User: The target is a polyketide cyclase/dehydrase from Bacteroidota: MKSINDNAPVKCSKTIAINASSEKVWAVMTNIDNWANWQTDISNPKLNGELKPETTFDWKTGGAKIHSTLHTVVPFKAFGWTGKTFGMFAIHNWTLTETKGQTQVSVNESMEGFFATLLKKSFNKNLEKGMQNWLNLLKAECEK

The starting minibinder is: HEFTIDSEADAKVFGKEIARAAREEDYDELRDLLRQARRRVREFKAAGDTSMLAVFVAMFAEILEDILAEHAFRNQ

This is the structural model for those sequences.
Amino acid sequence: MKSINDNAPVKCSKTIAINASSEKVWAVMTNIDNWANWQTDISNPKLNGELKPETTFDWKTGGAKIHSTLHTVVPFKAFGWTGKTFGMFAIHNWTLTETKGQTQVSVNESMEGFFATLLKKSFNKNLEKGMQNWLNLLKAECEK
Amino acid sequence: HEFTIDSEADAKVFGKEIARAAREEDYDELRDLLRQARRRVREFKAAGDTSMLAVFVAMFAEILEDILAEHAFRNQ
């Protein structure tokens, strides 16, 4: 699994417990074409092939068009991609751990590039809020 | 110098000037850059423009405000 950049100016790591199996969480999390149905900050998501490493997808959030490439697809365990937008590079990693029908979901992201360095205070604040919201929305969708 | 901010490339040029002026503690230039960023934010708002460029220019204004506020505080 491609690790986040620990030296990046912008980083976030968060965890949530979801009362659903890892199979259910995986199905919701990786259904990229339908993200906009439950992740209200995302629009126009499009997976450009099969769900596997090296497949790209395109999506929009916060006014930004993002071109992403999957680097890890391990069913029910690990899901990761890299993203490029507006001269920045991001690594975005999800891991799932199931215990007794509950799934712990961990997400880790790093962002780097000129603008990430220049605007790191704002991006760290916005990433913190956005990641928490993504986890909350995933939990809500999975526990319906 | 009056910067044009109409593209990602323009935003990068503007951001580089912010970084240079901050590094060199050129507060007159930083104040002028803030004036320009604020004007551009007003133009984006008037046009209803919510693009990534508009978001970045607002962030430029915020960082410039923070830098100048810190400078003013230290000189009290």

Expert: Every structure and change in binding described here is predicted, not measured.

User: Is the mutant with binder glycine 15 to phenylalanine predicted to be a stronger binder?

Expert: No, it is predicted to be far weaker, so the starting sequence remains the working design. Gly15, in helix 1, only grazes the target's Phe114 and Leu118, and with phenylalanine there the binder cannot be placed reliably. Glycine has no side chain, and the helix probably lies too close to the target to admit a ring.

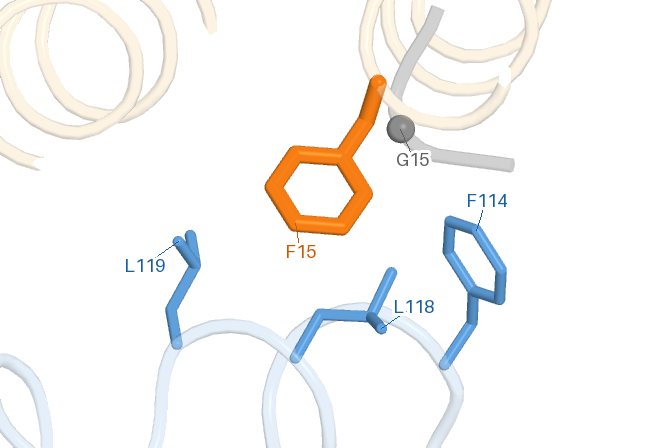
Glycine 15 to phenylalanine, with the old residue gray, the new one orange, and target Phe114, Leu118 and Leu119 blue. Throughout, dashed lines are the polar contacts of just the one model drawn; a bond that most other predictions lack is treated as absent in the text.

User: Does isoleucine 63 to tyrosine make the modelled binding tighter or looser?

Expert: Tighter in the prediction, and this mutant becomes the working design. Ile63, in helix 3, rests against the target's Leu118, while tyrosine also reaches Leu119. Engaging that second leucine may account for the gain.

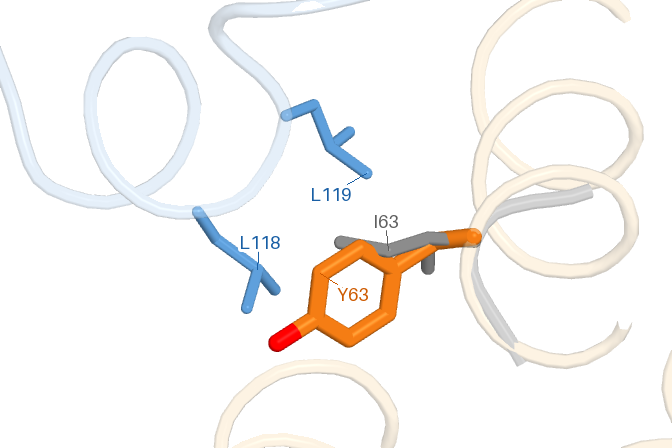
Isoleucine 63 to tyrosine, with target Leu118 and Leu119.

User: With tyrosine 63 to leucine, is predicted binding tightened or loosened?

Expert: Tightened, by the look of the model, so Leu63 is carried forward. Both side chains meet the target's Leu118 and Leu119, so the contacts alone don't explain it. A smaller, wholly nonpolar side chain may fit them more comfortably.

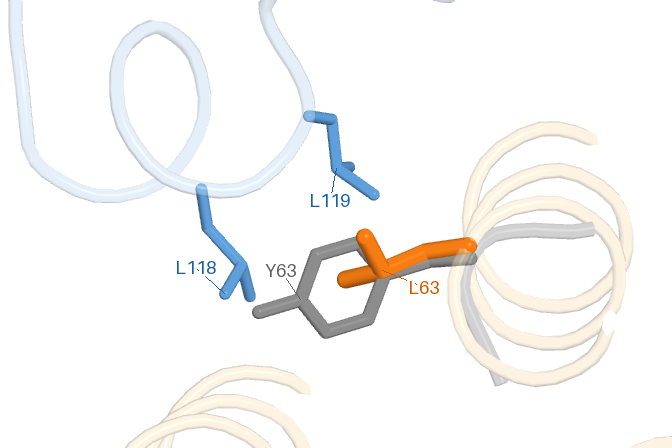
Tyrosine 63 to leucine, with target Leu118 and Leu119.

User: Should phenylalanine 56 to isoleucine be considered a predicted gain of binding?

Expert: Yes, it is computed to gain binding, and Ile56 joins the working design. Phe56, in helix 3, sits among the target's Phe86, Met88, Phe115, Leu119 and Phe123. Isoleucine keeps all but Met88, which suggests that this aromatic patch accommodates a compact hydrophobic group more easily than another ring.

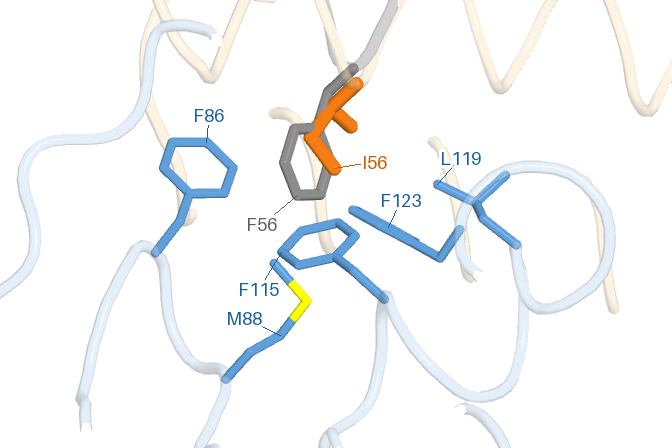
Phenylalanine 56 to isoleucine, with target Phe86, Met88, Phe115, Leu119 and Phe123.

User: True or false: alanine 19 to serine is expected to bind less tightly than the working design.

Expert: False; predicted binding is roughly equal, and Ala19 stays. Either residue at this helix 1 position just brushes the target's Leu118, so the added hydroxyl probably has little to gain or disturb.

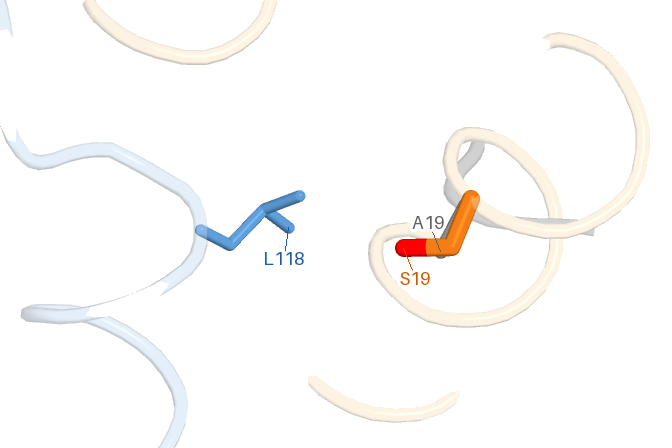
Alanine 19 to serine, with target Leu118.

User: Does alanine 19 to tryptophan give a stronger binder in the model?

Expert: No, it is predicted to bind about as well, and is not kept. Where alanine scarcely reaches the target's Leu118, tryptophan lies against it and against Phe114 and Thr117. Extra contact at what seems to be the interface's rim need not bring a benefit.

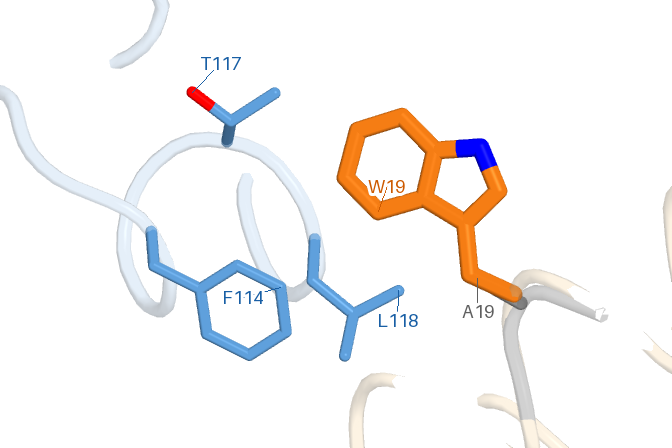
Alanine 19 to tryptophan, with target Phe114, Thr117 and Leu118.

User: Is glutamate 8 to arginine expected to bind more tightly or more loosely?

Expert: Far more loosely, by prediction, so Glu8 remains. From helix 1, glutamate leans on the target's Phe86 and hydrogen-bonds to the backbone of Gly87. The mutant yields no dependable bound structure, so the cause is uncertain, though arginine's length or positive charge may not suit this loop.

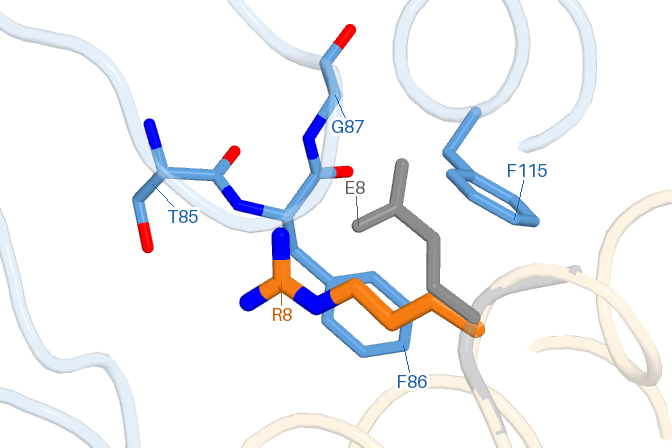
Glutamate 8 to arginine, laid onto the working design's pose, with target Thr85, Phe86, Gly87 and Phe115.

User: Does methionine 52 to phenylalanine tighten or loosen computed binding?

Expert: Seemingly neither in the prediction, and Met52 stays. This helix 3 residue touches the target's Ala64, Phe86 and Phe123, and its backbone hydrogen-bonds to that of Gly63. Phenylalanine preserves all this and adds packing against target Gly63 and Met88, but methionine apparently covers the site well enough.

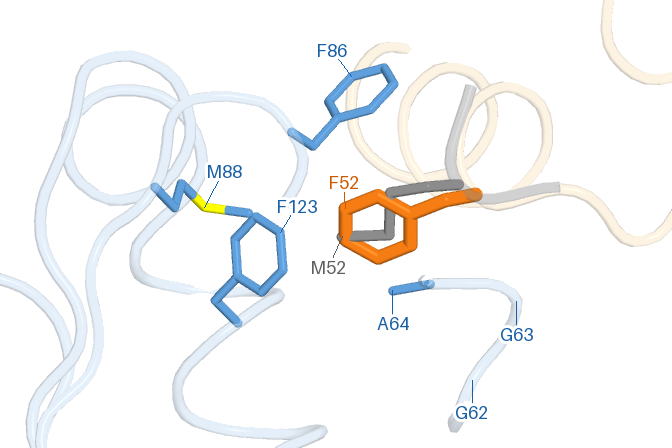
Methionine 52 to phenylalanine, with target Gly63, Ala64, Phe86, Met88 and Phe123.

User: Does aspartate 66 to glutamate count as a predicted gain?

Expert: No, the computed effect is neutral, so Asp66 is retained. In helix 3, it forms a salt bridge with the target's Lys121. The longer glutamate keeps the bridge and also lies along the lysine, so either acid seems to serve.

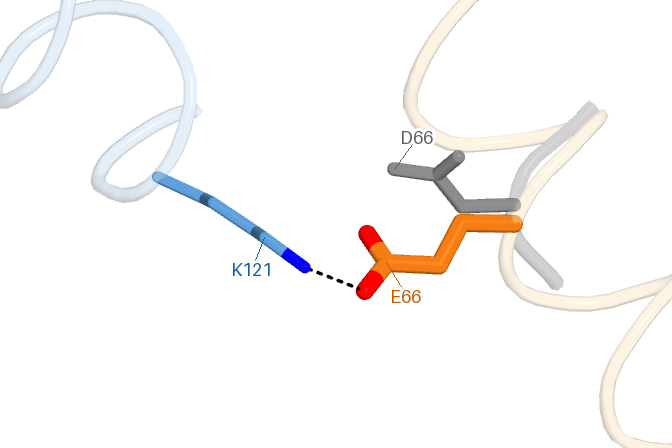
Aspartate 66 to glutamate, with target Lys121.

User: True or false: leucine 63 to asparagine weakens predicted binding.

Expert: False; it is modelled as roughly equal, and Leu63 stays. The polar asparagine loses the target's Leu118 but still meets Leu119. Tyrosine, leucine and asparagine all reach Leu119, unlike the original isoleucine, so that contact may matter more than hydrophobicity here.

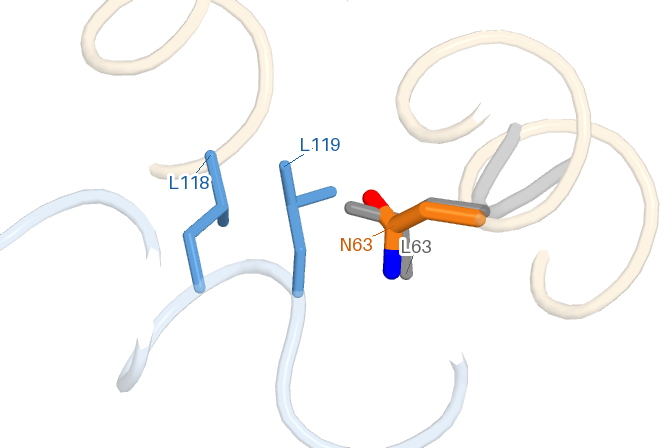
Leucine 63 to asparagine, with target Leu118 and Leu119.

User: Is the alanine 11 to glutamate mutant computed to be stronger?

Expert: No, it is predicted to be much weaker, and is dropped. Ala11, in helix 1, tucks against the target's Phe115, whereas the mutant has no convincing docked arrangement. A larger, charged group is probably costly to bury against that ring.

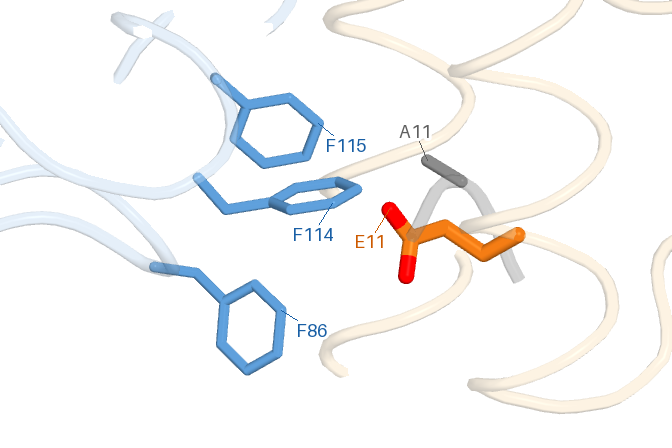
Alanine 11 to glutamate, with target Phe86, Phe114 and Phe115.

User: Is modelled binding tighter or looser with glutamate 8 to leucine?

Expert: Neither; it is expected to bind about as well, and Glu8 stays. Leucine gives up the hydrogen bond to the target's Gly87, keeps Phe86 and adds Phe115, which the binder's Lys12 now touches too. Nonpolar contact may offset the lost bond, so losing that bond is unlikely to be the whole explanation for arginine's result.

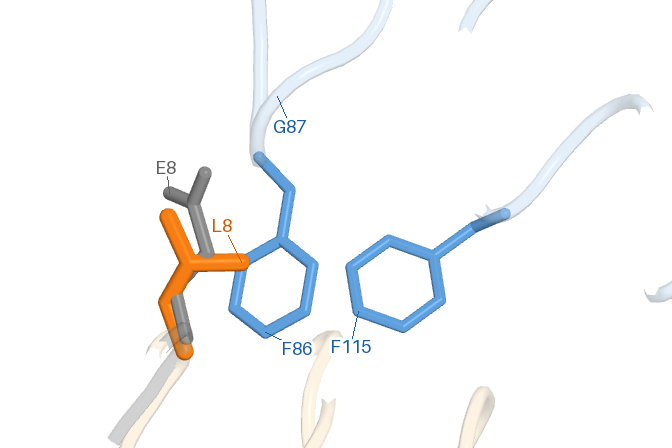
Glutamate 8 to leucine, with target Phe86, Gly87 and Phe115.

User: With phenylalanine 60 to methionine, does predicted binding tighten or loosen?

Expert: Neither, going by the model, so Phe60 remains. Its ring extends from helix 3 to the target's Phe115, Leu118 and Leu119. Methionine loses Phe115 but holds both leucines, which appears sufficient.

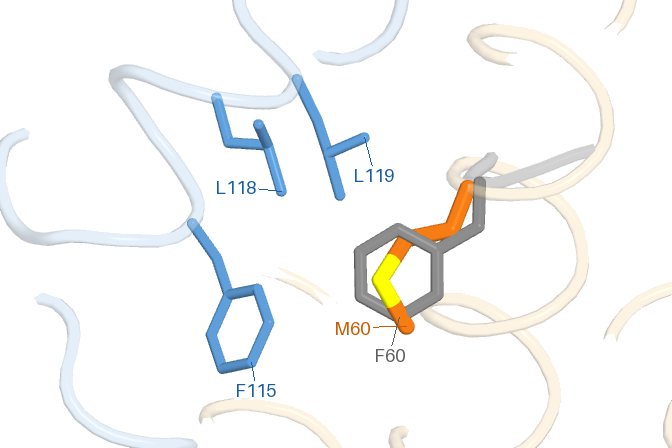
Phenylalanine 60 to methionine, with target Phe115, Leu118 and Leu119.

User: Should isoleucine 56 to valine be classed as a computed gain?

Expert: No, it is predicted to be neutral, and Ile56 stays. The shorter valine retains the target's Phe86 and Phe115 but no longer reaches Leu119 or Phe123. This fits the idea that compactness counts for more here than touching every neighbour.

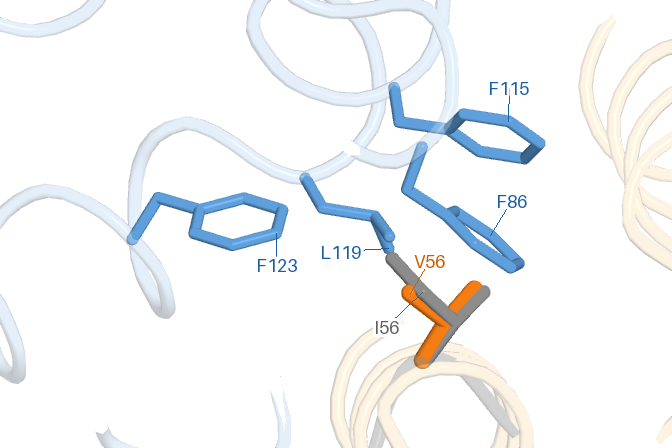
Isoleucine 56 to valine, with target Phe86, Phe115, Leu119 and Phe123.

User: True or false: phenylalanine 60 to glutamine is modelled to bind less tightly.

Expert: True, predicted binding is weaker, and the working design keeps Phe60. Glutamine loses the target's Phe115 and Leu118, leaving only Leu119. Since the similarly sized methionine is tolerated, the likely trouble is a polar amide in hydrophobic surroundings.

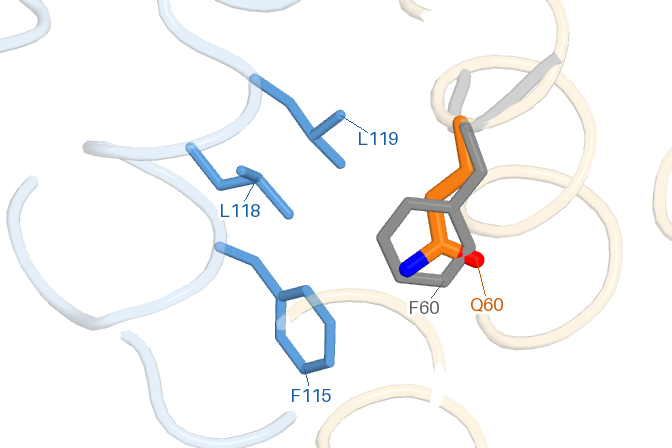
Phenylalanine 60 to glutamine, with target Phe115, Leu118 and Leu119.

User: Is phenylalanine 73 to arginine predicted to give a stronger binder?

Expert: No, it is expected to bind about as well, so Phe73 stays. Neither residue, far along helix 3, makes lasting contact with the target, which probably explains the indifference.

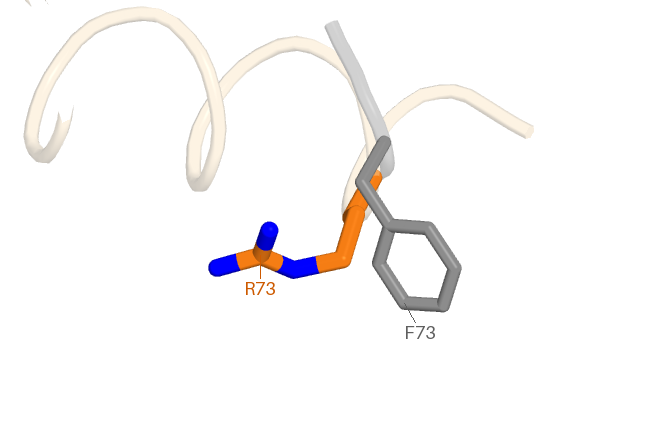
Phenylalanine 73 to arginine, with no target residue near enough to draw.

User: Which design comes out best overall?

Expert: The one with two replacements, phenylalanine 56 to isoleucine and isoleucine 63 to leucine. It is predicted to bind far better than the start, with a confidently modelled interface. Its sequence is: HEFTIDSEADAKVFGKEIARAAREEDYDELRDLLRQARRRVREFKAAGDTSMLAVIVAMFAELLEDILAEHAFRNQ

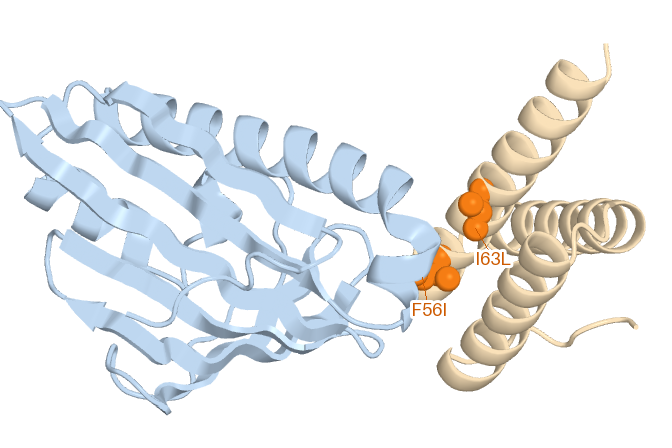
The final complex, with the target pale blue, the binder pale orange, and binder Ile56 and Leu63 as orange spheres.

User: What does this target want from a binder?

Expert: The predictions favor well-fitted nonpolar cover for the target's Phe86, Phe115, Leu118, Leu119 and Phe123, mostly from binder helix 3. That means compact isoleucine or valine at 56, methionine or phenylalanine at 52 and 60, and a residue at 63, such as leucine, that reaches target Leu119. Either acid at 66 pairs with target Lys121. The binder's Lys12, Lys16, Leu53, Met59 and Glu62 also make contact, though no replacement tests them.

On binder helix 1, the predictions favor keeping Ala11 and Gly15 small, with glutamate or leucine at 8, while 19 tolerates small and large residues alike. They argue against a ring at 15 or 56, glutamate at 11, arginine at 8 and a polar amide at 60.